# A minibinder against a phage tail terminator protein

An arginine on a loop marked one edge of the binding site on this target, a phage tail terminator protein from Ruminococcus. Beside it lay a sheet of strands with a hydrophobic patch bordered by acidic side chains. All structures and binding effects described here were predicted by computation, and none was measured.

Target sequence: MMTNESVMAWLQTLPVRADNYYCGILDRKKEKSFGVYQLSRRKNETAIGGRDPTRTRTHGVSLLVHWNHSTRQTQNAAIALYEAIAAAGTAQVGSCRAVYFQMQQNEPIDVGTDDNGICEYVIEFVIYYEEETAWEQ

Starting minibinder of 80 residues: MLSADELYDRYVDLVERGRLDEAERLAREYFPGDPEIRRRLRDLAEDLARARGREDDREFLKRYLRRLFRAAYRRWRESQ

In silico complex, binder last:
Amino acid sequence: MMTNESVMAWLQTLPVRADNYYCGILDRKKEKSFGVYQLSRRKNETAIGGRDPTRTRTHGVSLLVHWNHSTRQTQNAAIALYEAIAAAGTAQVGSCRAVYFQMQQNEPIDVGTDDNGICEYVIEFVIYYEEETAWEQ
Amino acid sequence: MLSADELYDRYVDLVERGRLDEAERLAREYFPGDPEIRRRLRDLAEDLARARGREDDREFLKRYLRRLFRAAYRRWRESQ
Repeated sequence: MMTNESVMAWLQTLPVRADNYYCGILDRKKEKSFGVYQLSRRKNETAIGGRDPTRTRTHGVSLLVHWNHSTRQTQNAAIALYEAIAAAGTAQVGSCRAVYFQMQQNEPIDVGTDDNGICEYVIEFVIYYEEETAWEQ
Repeated sequence: MLSADELYDRYVDLVERGRLDEAERLAREYFPGDPEIRRRLRDLAEDLARARGREDDREFLKRYLRRLFRAAYRRWRESQ
């Protein structure tokens, strides 16, 4: 199954770059950071049953954009990242083949500034993916 | 009158006790004119309820919830 660590690694292949990437714990003093968290609400369930008849699974991500003290620069980074994810199409994410990136909102969510004055956005998306079998490598 | 932080604390306490319907009623009491924020709060409350045992996700979700709650509270106060 897809892990947040594999998503964090995939984010580092995108044209929108951060200085720091976190899977879980984030050093809030550092600027230009992406944090990967699990989006676990069950809004888009697959078929009922013990197996996935489509063989497609989902992995939900809440992506924190923890940028800098400029609201303008933070919004620009969040929008650019949002658009890069939305346009990703198919991609290799760890041992999984992502086939569709479903954005949960039409835009990044402005969540204001943290206690250090650093501006933040959240991007929510669901990755639809297939696990690759060992013989296909 | 509850402050934004006191209202947030009450909301999160209800969510963590599994009383999501009561948390939703509280959100509806204070933000009746903002169905989008109520939807956002409900979504995050479900995420928080499902994050049991994942402390890093819970801390992120509580920060995220608090920010949205403060923004919603400010808009509500401006509409009074």

That arginine, target R41, faced binder helix 3, while helix 4 lay across the sheet. Each round mutated the parent, meaning the best design so far, and was judged against it.

## The hydrophobic patch and its borders

Round 1 made R40I and Y64L, which were predicted to destabilize the complex greatly. Binder R40 had formed a salt bridge with target E124, while Y64 had hydrogen-bonded to that glutamate and rested on target V111 and V122. The variant had no reliable pose, perhaps because neither hydrophobic replacement could partner E124.

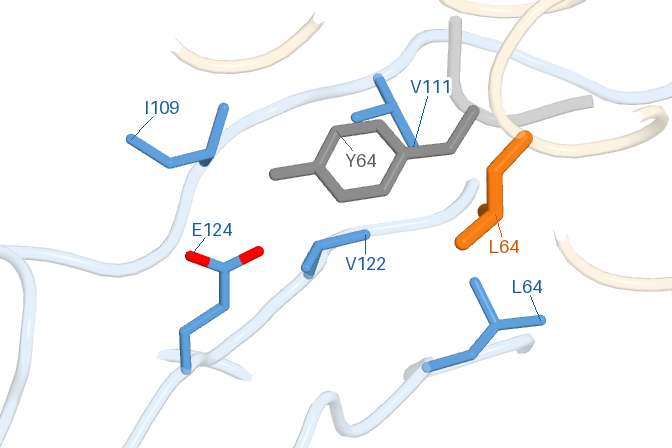
Y64L near target V111, V122 and E124, with the old side chain gray, the new one orange and target residues blue. In every panel, a dashed line is a polar contact in that particular model; a bond that most other predictions lack is treated as absent in the text.

In round 2, D57W and F60Y were predicted to be strongly destabilizing. Binder D57 had hydrogen-bonded to the backbone of target Q38, and F60 had sat among target Y37, S62, L64 and V122. No dependable pose emerged. Tryptophan cannot accept a hydrogen bond as aspartate does, and the added hydroxyl may have been hard to bury.

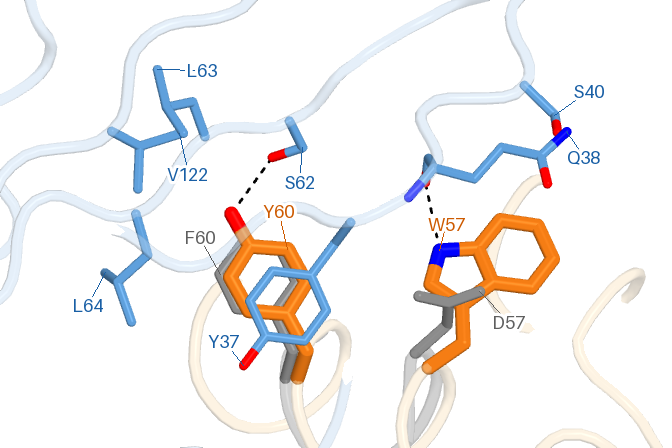
F60Y and D57W beside target Y37, Q38, S62, L64 and V122.

Round 3 combined S3T, E55A, D56R and Y64F, with a large predicted loss of complex stability. Binder S3 and E55 had made no lasting contact, but D56 had lain against target G24 and I25. The new placement was uncertain. Arginine may have crowded that loop, and phenylalanine lacked the hydroxyl that had reached target E124.

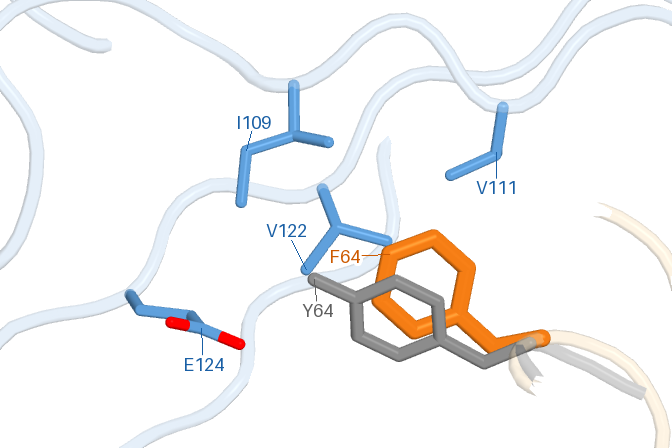
Y64F overlaid on the parent's pose, with target I109, V111, V122 and E124.

Round 4 brought R39A, R40K, L44E and E46M, and was predicted to destabilize the complex severely. Apart from R40, with its salt bridge to target E124, these binder residues had only grazed the target. Lysine kept the positive charge, but glutamate at 44 may have repelled E124. Without a trustworthy pose, the cause stayed open.

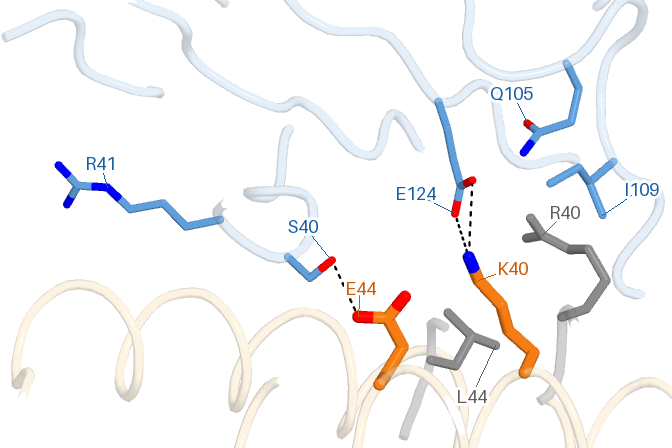
R40K and L44E near target R41, Q105 and E124.

The round 5 mutations, D47E, Y64F, R67I and L68E, were predicted to leave the complex far less stable. Binder D47 had hydrogen-bonded to the backbone of target S40 and R41 and paired with R41's charge, while R67 had paired with target E120. The variant could not be placed reliably. Isoleucine could form no salt bridge, and glutamate at 68 may have sat poorly beside hydrophobic target I109. The starting design remained the parent.

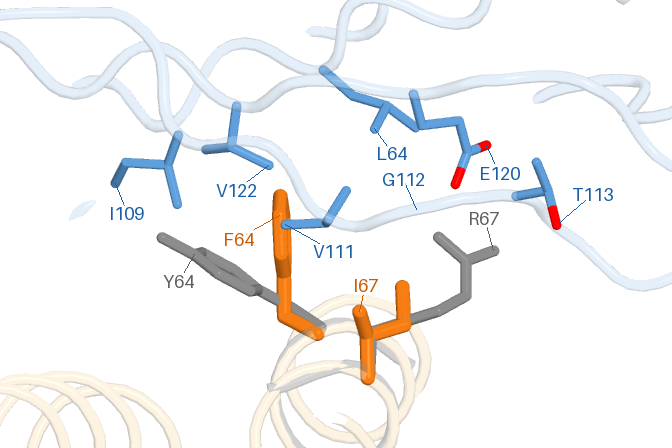
R67I and Y64F laid onto the parent's pose, near target V111, E120 and V122.

## The target loops around I25 and R41

Round 6 introduced P35A and D56G, which were predicted to stabilize the complex. Binder position 35 made no steady contact before or after. Where D56 had pressed against target G24 and I25, glycine only brushed them, and neighbouring binder E55 settled onto I25. Binder R54 exchanged its hydrogen bond to target S40 for packing against Q38, D47 gained a hydrogen bond to S40, and R50 lost its packing against target S40 and R42.

Removing a side chain may have let the start of helix 4 seat differently, although alanine could also have helped helix 3. Both mutations were carried forward.

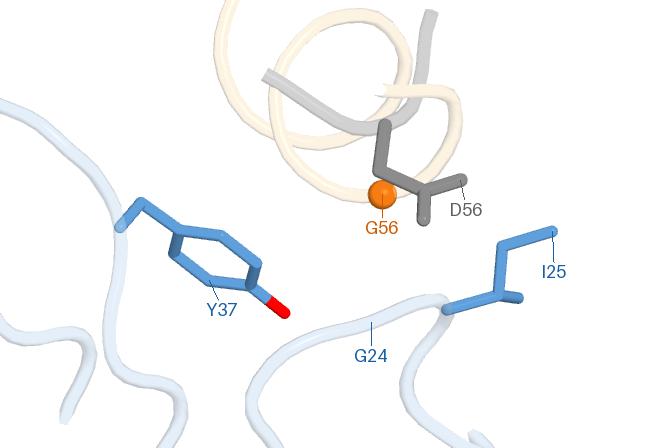
D56G beside target G24, I25 and Y37.

Round 7 tried D47E and G56R, for which a large destabilization was predicted. Binder D47 had held the target's S40–R41 loop, and G56 had lain lightly against G24, I25 and Y37. No convincing pose resulted. Glutamate's extra carbon may have misaligned the hydrogen bonds, or arginine may have been too bulky at 56.

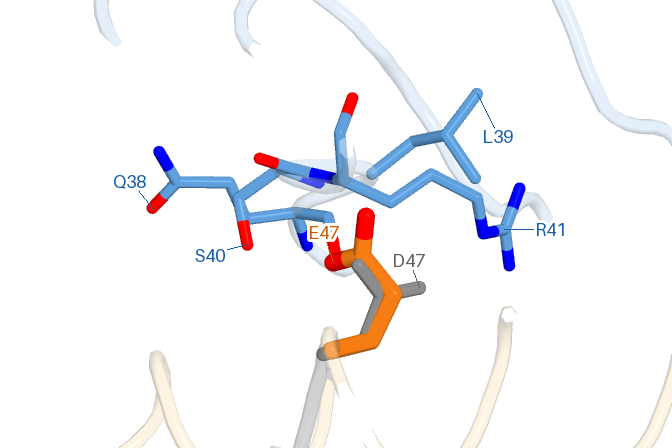
D47E superimposed on the parent's pose, with target Q38, L39, S40 and R41.

## The charged edges at E120 and R41

In round 8, E59R and R67D were predicted to destabilize the complex sharply. Binder R67 had lain on target V111 and formed a salt bridge with E120, while E59 had skimmed target I25 and R28. The binder now adopted a different pose, with D67 just reaching target T54 and R59 making no steady contact. Both reversals would have brought like charges together in the old pose, which may explain the move.

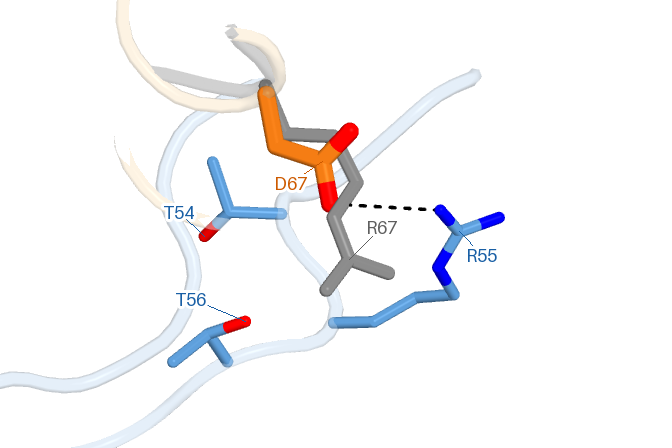
R67D with the old binder laid onto the new pose, near target T54, R55 and T56.

Round 9 made R40L, D43E, D47S and R63Y, and the predicted complex was much less stable. Binder D43 and D47 had both paired with target R41, and R63 had paired with target E120 despite the nearby positive charge of target R28. The new pose was unresolved, but neutral residues at 47 and 63 probably cost salt bridges at both edges.

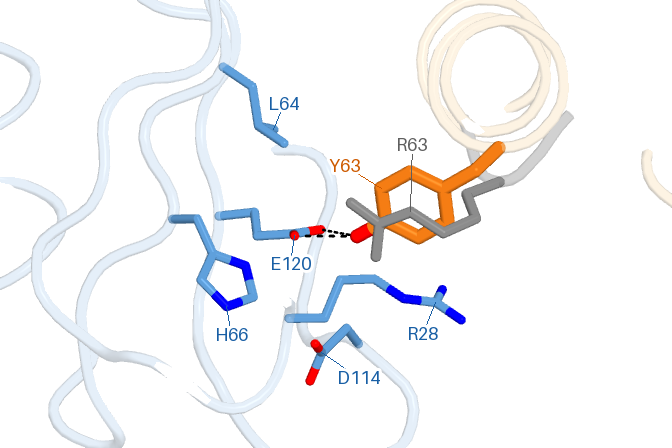
R63Y near target R28, H66, D114 and E120.

Round 10 combined A4S, D43E, R50A and E78R, which together were predicted to stabilize the complex. Binder positions 4 and 78 had no steady target contact. E43 kept the packing and salt bridge with target R41, though not aspartate's bridge to R42. Elsewhere, binder R67 gained packing against target D114, and D47 lost its hydrogen bond to the S40 side chain.

Binder R50 had hovered near target R41 and K43, whereas alanine only grazed S40, so relief of charge repulsion was a plausible contribution. All four mutations entered the new parent.

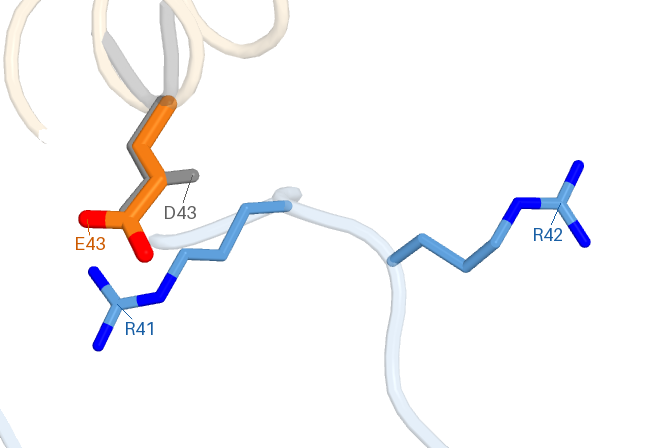
D43E with target R41 and R42.

## The sheet beneath helix 4

Round 11 paired E59W with Y64F and left the predicted stability about unchanged. Unlike the glutamate, binder W59 nestled against target I25, L26, R28, Y37 and L64. F64 kept tyrosine's packing on target V111 and V122 and added I109. However, binder R54 and D57 lost their packing against target Q38 and Y37, and D47 switched a hydrogen bond from the backbone of S40 to its side chain. Gains and losses may have cancelled, and the parent was kept.

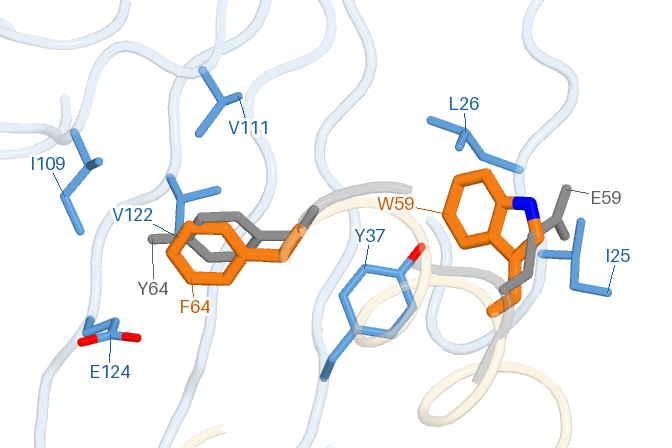
E59W and Y64F with target I25, L26, Y37, I109, V111 and V122.

In round 12, R54S, F60V, R63A and Y64F were predicted to destabilize the complex heavily. Binder R54 had leaned on target Q38, F60 had covered the patch around target L64, and R63 had paired with target D114 and E120. No reliable pose was found. Since Y64F had been tolerated in round 11, the three shortened side chains were the likelier cause.

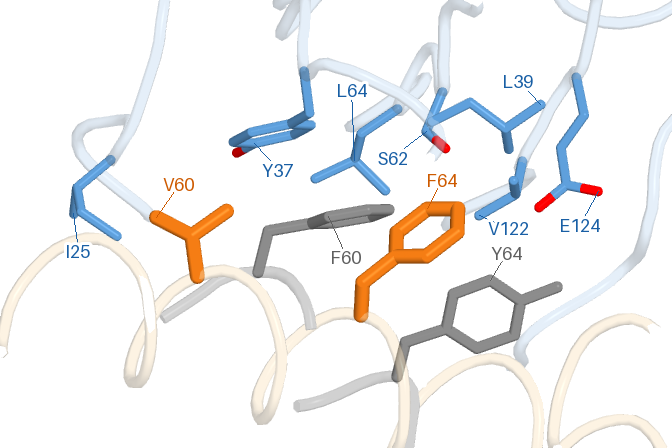
Y64F and F60V near target Y37, S62, L64 and V122.

## The target backbone at Q38, S40 and R41

Round 13 introduced D47H, G56I, D57S and R67H, with a steep predicted fall in stability. Binder D47, D57 and R67 had all hydrogen-bonded to target backbone: D47 at S40 and R41, D57 at Q38, and R67 at V111. Such bonds demand precise reach and direction, which the replacements may have lacked, though their placement was uncertain.

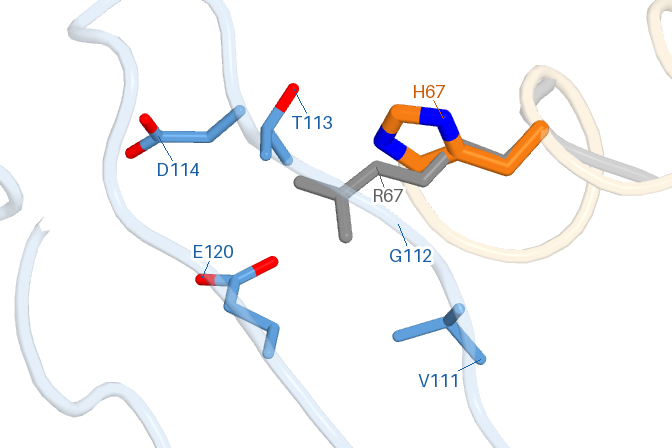
R67H overlaid on the parent's pose, beside target V111, D114 and E120.

Round 14 made L20K, D47E, D57A and E59R, predicted to destabilize the complex greatly. Binder L20 had no steady target contact, whereas both aspartates had bonded to target backbone. With no dependable pose, suspects included glutamate's greater length, alanine's inability to bond to target Q38, and repulsion between binder R59 and target R28.

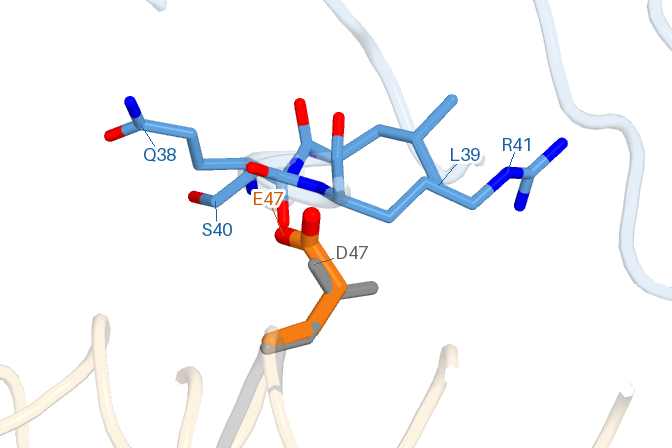
D47E laid onto the parent's pose, alongside target Q38 through R41.

For round 15, L44P and D47M were predicted to make the complex far less stable. Binder L44 had scarcely reached target E124, but proline may have distorted helix 3. Methionine could not reproduce aspartate's hydrogen bonds to target S40 and R41. The variant had no well-defined pose.

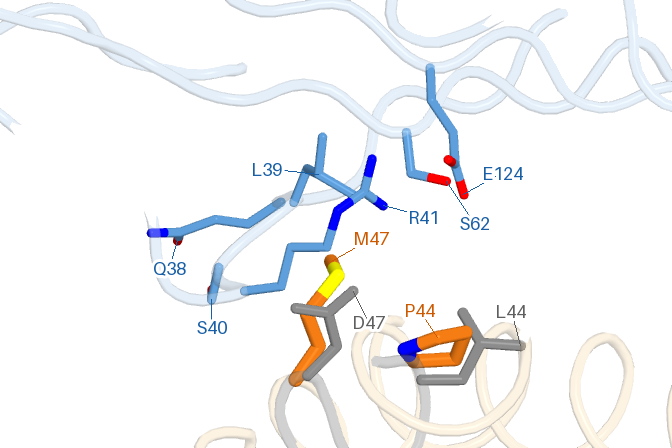
D47M and L44P superimposed on the parent's pose, near target S40, R41 and E124.

## The strands around V111 and V122

Round 16 tested Y64G and R67Y, which were predicted to be severely destabilizing. Binder Y64 had covered target V111 and V122, and R67 had engaged V111, D114 and E120. The new pose was unclear, but glycine probably left the valines uncovered and loosened the helix, while tyrosine offered no positive charge.

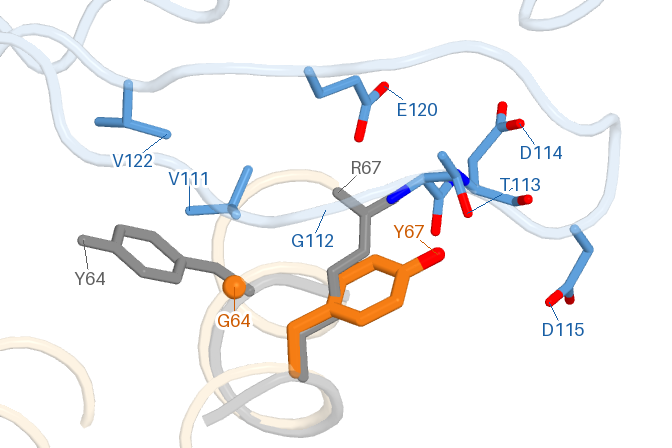
R67Y and Y64G overlaid on the parent's pose, with target V111, D114, E120 and V122.

Round 17 combined D57E, E59R, F60L and R67K, and was predicted to destabilize the complex by a wide margin. Binder D57, F60 and R67 had engaged the sheet from target Y37 and Q38 across to E120. No credible pose emerged. Their replacements kept charge or hydrophobicity, so shape may have mattered, although the charge reversal at 59 could also have been responsible.

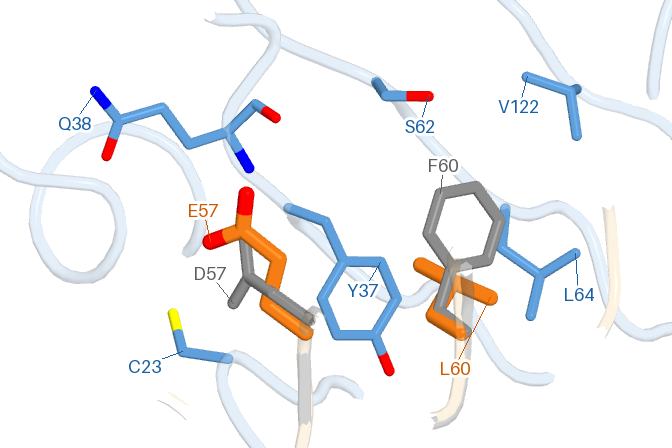
F60L and D57E laid onto the parent's pose, near target Y37, Q38, L64 and V122.

## The interface as a whole

The best design came from round 10 and carried A4S, P35A, D43E, R50A, D56G and E78R. Its complex was confidently modelled and predicted to be far more stable than the starting one.

Final sequence: MLSSDELYDRYVDLVERGRLDEAERLAREYFPGDAEIRRRLRELAEDLAAARGREGDREFLKRYLRRLFRAAYRRWRRSQ

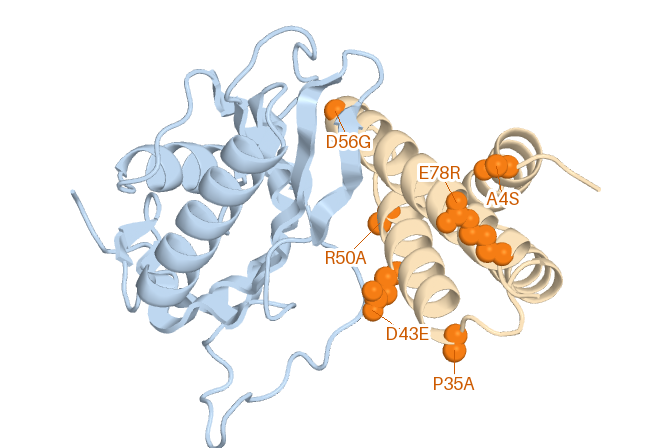
The final complex, with the target pale blue, the binder pale orange and side chains that differ from the start as orange spheres.

The predictions favored an aromatic centre held between polar anchors. Binder F60 and Y64 covered the hydrophobic patch, with phenylalanine tolerated at 64 alongside E59W. On one side, binder E43 paired with target R41, while short aspartates at 47 and 57 bonded to target backbone. On the other, binder R63 and R67 met target D114 and E120. Small residues at 50 and 56 accompanied the gains.

Because mutations always came in groups, each position's preference remained an inference. The predictions disfavored designs that replaced either anchoring aspartate, even with glutamate, removed a ring at 60 or 64, put bulk at 56, or gave up the arginines facing the target's acidic edge.